Nanobody substitutions against a TonB C-terminal domain-containing protein

The target was a TonB C-terminal domain-containing protein from Betaproteobacteria.

Target sequence: MACLTVALALVGCSGPAPVSAPPAPAAPRPGASSAPPSSLGVAPAPALRSQQALERYAAQRLAEQNADRVYLGKPPDILLAVPVLRVDLHADGTVRRITVLREPRQAKDTVQLAIAAVHRGAPYGDLSRMPEPRMFVETFLFDEARRFKPRGLQ

Starting nanobody, numbered sequentially along the chain: QVQLQESGGGLVQAGGSLRLSCTASGRTFSIKSMGWFRQAPGKDREFVAAILFGSGFRDNAGSVKGRFTISRDNAKNTVYLQMNSLKPEDTAVYYCAADTGWSLFRPEDYDYWGQGTQVTVSS

All structures and binding effects described here were computed, and it would take experiments to confirm them.

1. The first mutant, G54Y/T100V, was predicted to impair binding severely relative to the starting design. In the binder's CDR2, Gly54 had only grazed target Gln112, whereas Tyr54 rested against it. In CDR3, Val100 remained as marginal to target Arg97 as the threonine had been. The binder shifted, its Ser55 losing contact with Gln112 and its Ser103 gaining a hydrogen bond to the backbone of target Arg96. The bulky tyrosine may have displaced CDR2, but neither substitution was tested alone. The starting design remained the current lead.

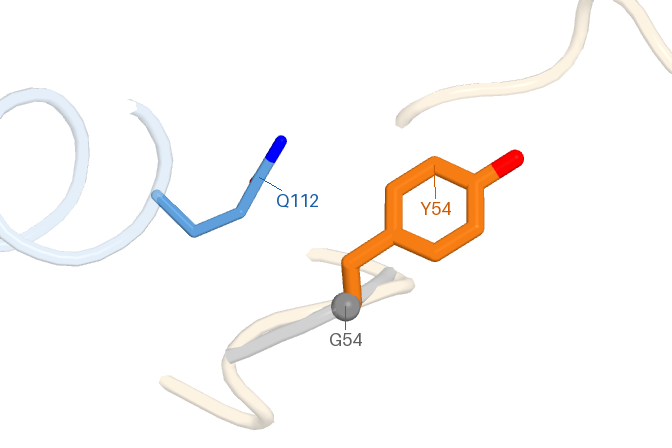
G54Y beside target Gln112, with the old binder laid onto the new pose, the old side chain in gray, the new one in orange and the target residue in blue. Each close-up shows one of several predicted models, with close polar atoms joined by dashes; only those that persist from model to model count as bonds in the text.

2. F57Y/W102Y was predicted to improve binding. In a shifted pose, Tyr57 of CDR2 kept the phenylalanine's contacts with Ala116, His119 and Arg120 on the target's helical surface. Tyr102 of CDR3, like the tryptophan, lay against target Ile98 and Ile115 and hydrogen-bonded through its backbone to His119, but it replaced simple packing on target Gln112 with a hydrogen bond. Tyrosine's ring and hydroxyl plausibly suited this partly nonpolar, partly polar surface, although the gain could not be assigned to either substitution or to the new bond. Both tyrosines were carried forward in the current lead.

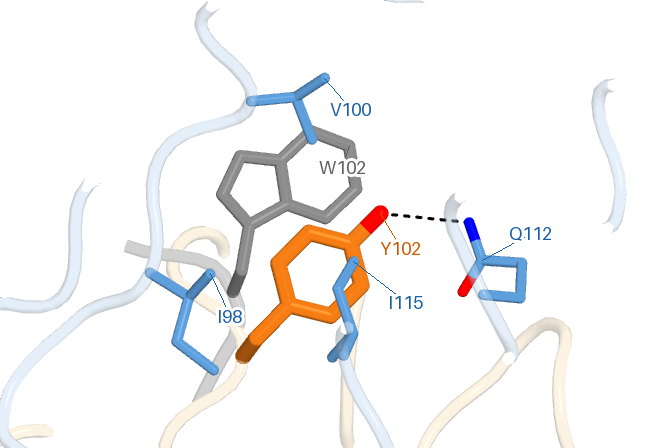
W102Y with target Ile98, Val100, Gln112 and Ile115.

3. The CDR2 pair L52N/G54N was predicted to impair binding greatly. In the current lead, Leu52 leaned on target His119 and Gly54 lay at the fringe of target Gln112. The mutant could not be placed reliably on the target, so its contacts were unknown. A polar amide may have been a poor replacement for leucine against the histidine ring, though Asn54 could also have contributed.

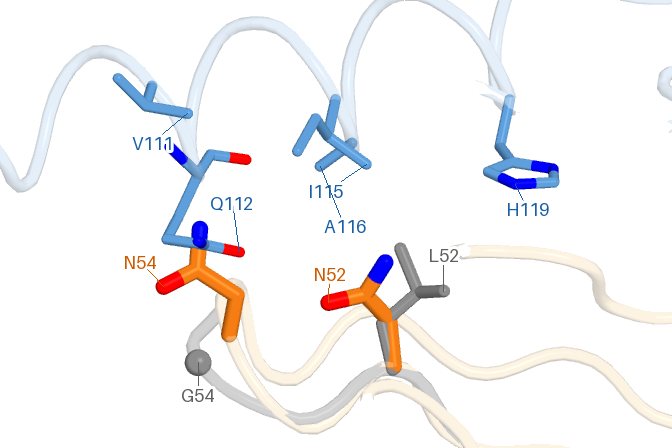
L52N/G54N laid onto the earlier design's pose, near target Gln112, Ile115 and His119.

4. D109E, in CDR3, was predicted to impair binding sharply. The binder's Asp109 had hydrogen-bonded to target His90 and nestled against both His90 and Arg96, while the glutamate mutant yielded no dependable bound structure. Glutamate keeps the negative charge and adds one methylene, which suggested that charge alone was insufficient and that the exact position of the carboxylate mattered.

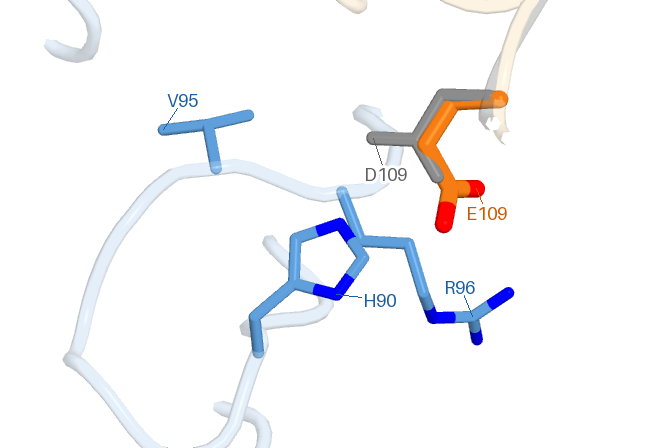
D109E laid onto the earlier design's pose, with target His90, Val95 and Arg96.

5. At the same position, D109T was also predicted to impair binding heavily. No trustworthy complex emerged to show what became of the contacts with target His90 and Arg96. Threonine is short and can form hydrogen bonds, but it is branched and uncharged. Together with the glutamate result, this implied that the site favored aspartate's particular combination of reach and charge.

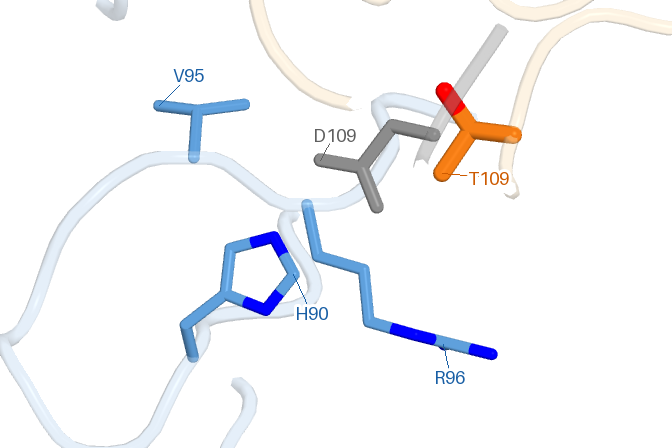
D109T with target His90, Val95 and Arg96.

6. With G101T in CDR3, predicted binding was essentially unchanged. The binder's Gly101 had formed a main-chain hydrogen bond with the backbone of Ile98, in a target strand. Thr101 preserved that bond in a shifted pose and added contact with target Arg97. The backbone pairing apparently left room for a modest side chain, but the extra contact brought no evident benefit, and the current lead kept glycine.

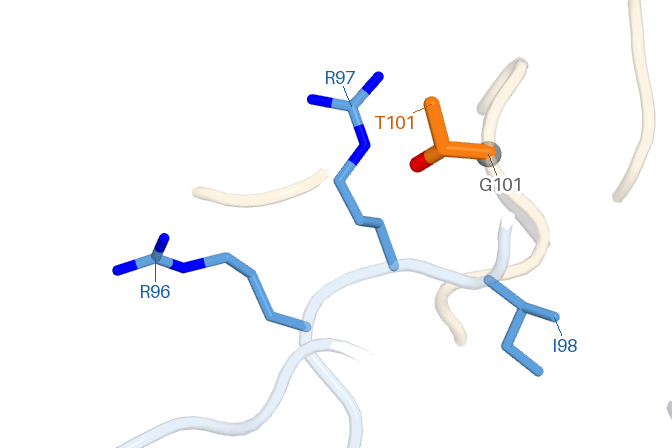
G101T with target Arg96, Arg97 and Ile98, the old binder laid onto the new pose.

7. G54A/D109G was predicted to impair binding drastically, and the mutant's placement was too uncertain to interpret. Alanine added a methyl group where CDR2 skimmed target Gln112, while glycine removed the CDR3 side chain that had engaged target His90 and Arg96. Given the single substitutions at position 109, losing the aspartate was the likelier cause, although an effect of Ala54 could not be excluded.

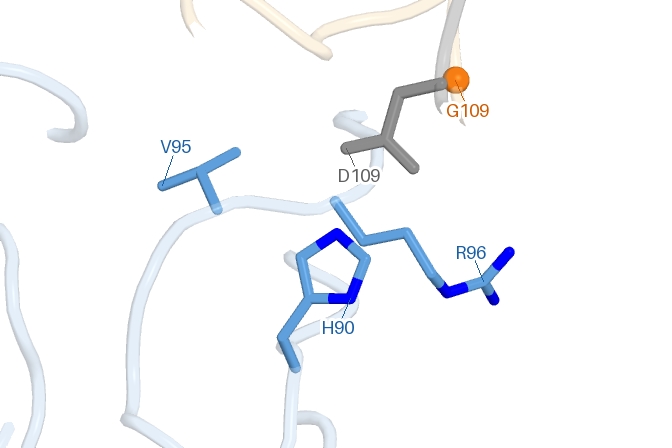
D109G laid onto the earlier design's pose, beside target His90, Val95 and Arg96.

8. The CDR3 mutant L104G/R106E was predicted to impair binding. Leu104 had rested on target His119, and Arg106 had engaged a target loop through packing on His90, a salt bridge with Asp92 and a hydrogen bond to Thr94. Glu106 only brushed His90 and Thr94, and Gly104 paired with the backbone of target Arg96. As the pose moved, binder Tyr102 took over the backbone bond to target Ile98 from Gly101 and lost its own to His119, which binder Phe105 now contacted. Placing a negative charge near Asp92 was probably unfavorable, but its cost could not be separated from that of removing the leucine.

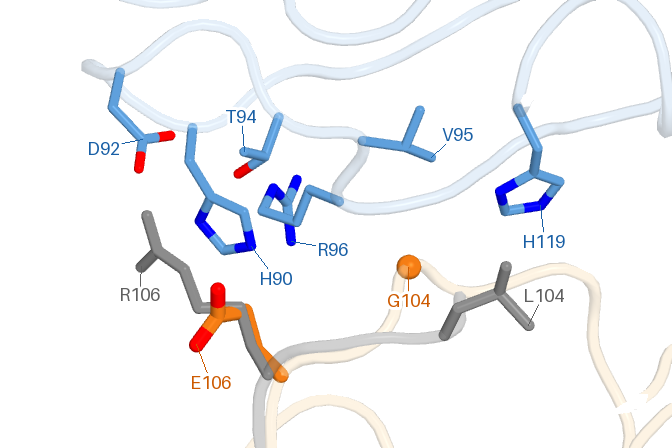
L104G/R106E with target His90, Asp92, Thr94, Arg96 and His119.

9. F53I/G54D, in CDR2, left predicted binding about the same. Both original residues had made only glancing contact with target Gln112. In the repositioned mutant, Ile53 had no persistent partner and Asp54 sat against Gln112, while binder Ser55 and Tyr102 lost their packing and hydrogen bond, respectively, with that glutamine. Contacts around Gln112 therefore seemed exchangeable, and glycine was not strictly required at position 54. Neither substitution was kept.

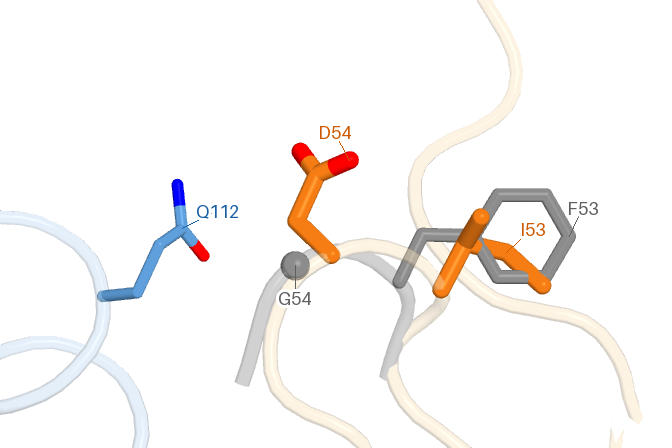
F53I/G54D near target Gln112, with the old binder laid onto the new pose.

10. T100R was predicted to have no appreciable effect on binding. The pose shifted, but the new CDR3 arginine, like the threonine before it, scarcely reached target Arg97. A long, charged side chain was presumably tolerated because it had so little to do with the interface. The current lead retained Thr100.

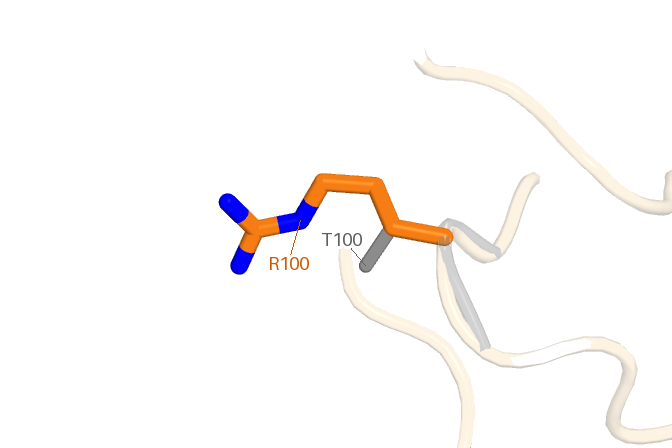
T100R with the old binder laid onto the new pose and no target residue near enough to draw.

11. Further along CDR3, F105R was predicted to improve binding. Neither phenylalanine nor arginine made sustained contact with the target. The binder moved, and its Tyr102 lost the hydrogen bond to target Gln112, again suggesting that this bond was dispensable. The contacts did not explain the gain, though an indirect effect on loop conformation was possible. Arg105 joined Tyr57 and Tyr102 in the current lead.

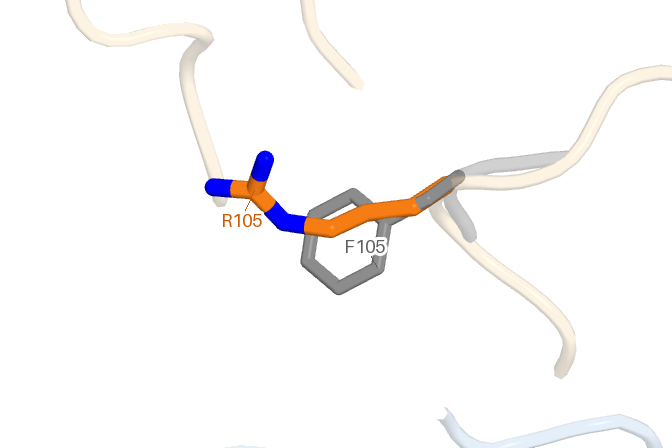
F105R, with no target residue close enough to be shown.

12. In CDR2, Y57K was predicted to impair binding relative to this new lead. Tyr57 had spanned target Ala116, His119 and Arg120, whereas Lys57 kept the alanine and histidine but lost the arginine. In the altered pose, binder Ser55 left target Gln112, and Tyr102 regained its hydrogen bond to it. A flexible, positive side chain probably covered the helix less well than a flat ring and may have been repelled by Arg120.

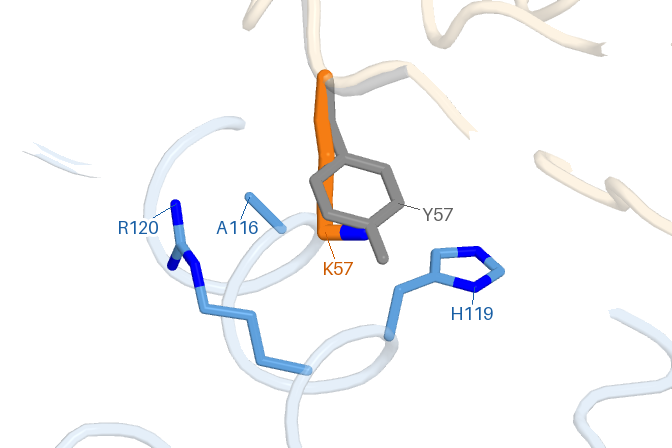
Y57K with target Ala116, His119 and Arg120, the old binder laid onto the new pose.

13. T100W/S103Y was predicted to impair binding profoundly. In the current lead's CDR3, Thr100 barely met target Arg97, and Ser103 hydrogen-bonded to the backbone of target Arg96. No reliable arrangement was found for the mutant. Because position 100 had accepted arginine, crowding of the target strand by Tyr103 was a reasonable suspicion, but the rigid tryptophan might also have been responsible.

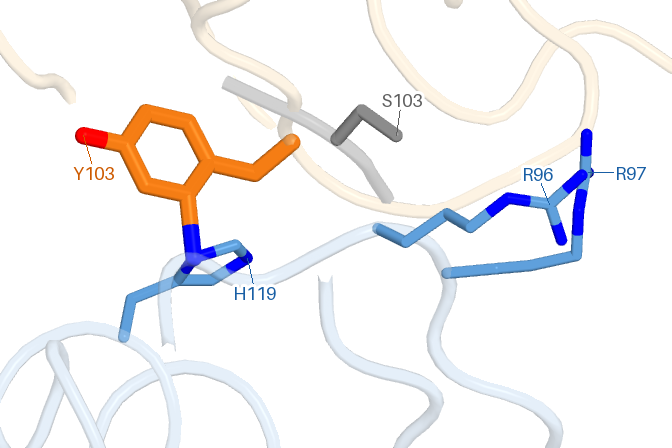
S103Y with target Arg96, Arg97 and His119.

14. Another CDR3 pair, Y102L/R106T, was predicted to impair binding severely. Leu102 preserved the tyrosine's packing on target Ile98 and Ile115 and its backbone bond to His119. Thr106 still touched target His90 but lacked the salt bridge to Asp92 and the hydrogen bond to Thr94. As the binder shifted, its Ser103 switched from the backbone of target Arg96 to that of Val95. The missing arginine interactions offered the most visible explanation, consistent with mutant 8, although losing the aromatic ring could have mattered too.

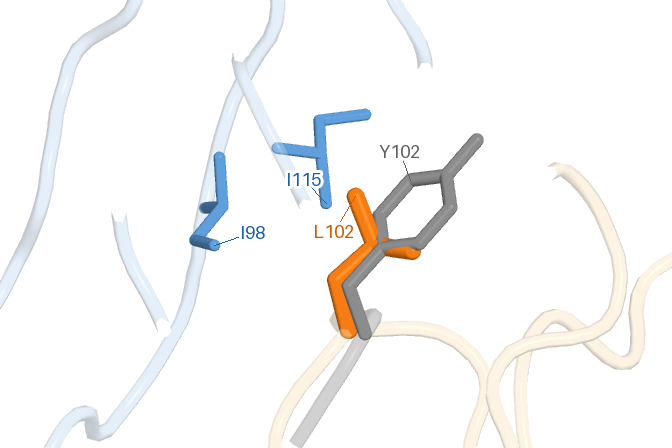
Y102L with target Ile98 and Ile115.

15. G101P was predicted to impair binding greatly. The binder's Gly101 had paired with the backbone of target Ile98, and the proline mutant gave no credible bound pose. Proline lacks an amide hydrogen and restricts the main chain, so it probably disrupted that pairing or the shape of CDR3. This reading also fitted the tolerance of threonine, which had kept the bond.

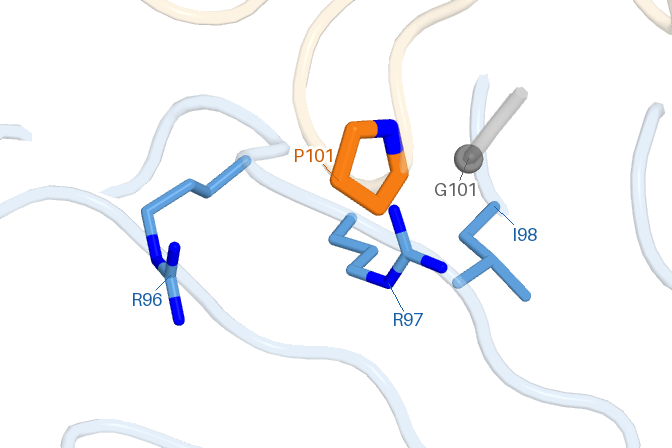
G101P laid onto the earlier design's pose, with target Arg96, Arg97 and Ile98.

The best design overall was mutant 11, which carried F57Y/W102Y/F105R. It was predicted to bind better than the starting nanobody, and its interface was modelled with confidence.

Final sequence: QVQLQESGGGLVQAGGSLRLSCTASGRTFSIKSMGWFRQAPGKDREFVAAILFGSGYRDNAGSVKGRFTISRDNAKNTVYLQMNSLKPEDTAVYYCAADTGYSLRRPEDYDYWGQGTQVTVSS

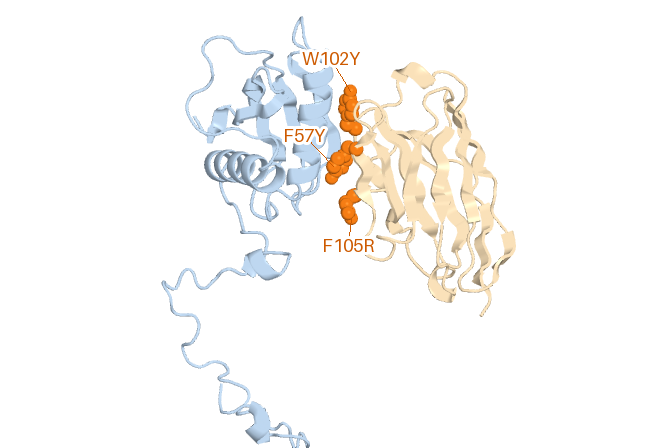
The whole final complex, with the target in pale blue, the binder in pale orange and the side chains that differ from the start as orange spheres.

Taken together, the predictions favored a binder that covered the target's helical surface while CDR3 engaged the neighboring strand and loop. On the helical side, they favored aromatic residues at binder positions 57 and 102, with Tyr57 across target Ala116, His119 and Arg120 and Tyr102 against Ile98 and Ile115. Binder Leu52 and Leu104 supplied nonpolar contact around His119, though neither was tested alone. Along the strand, the best model had a backbone free to hydrogen-bond at position 101 and a small, polar serine at 103. Near the loop, the evidence was strongest for binder Asp109 against target His90 and Arg96, while paired substitutions supported keeping Arg106 for target Asp92 and Thr94.

Arginine was preferred to phenylalanine at binder position 105 despite having no steady target contact, and contacts with target Gln112 and Arg97 appeared to matter less. The predictions disfavored replacing Asp109, putting proline at 101 or lysine at 57, and combinations that removed Arg106 or either leucine or placed large rings at both 100 and 103.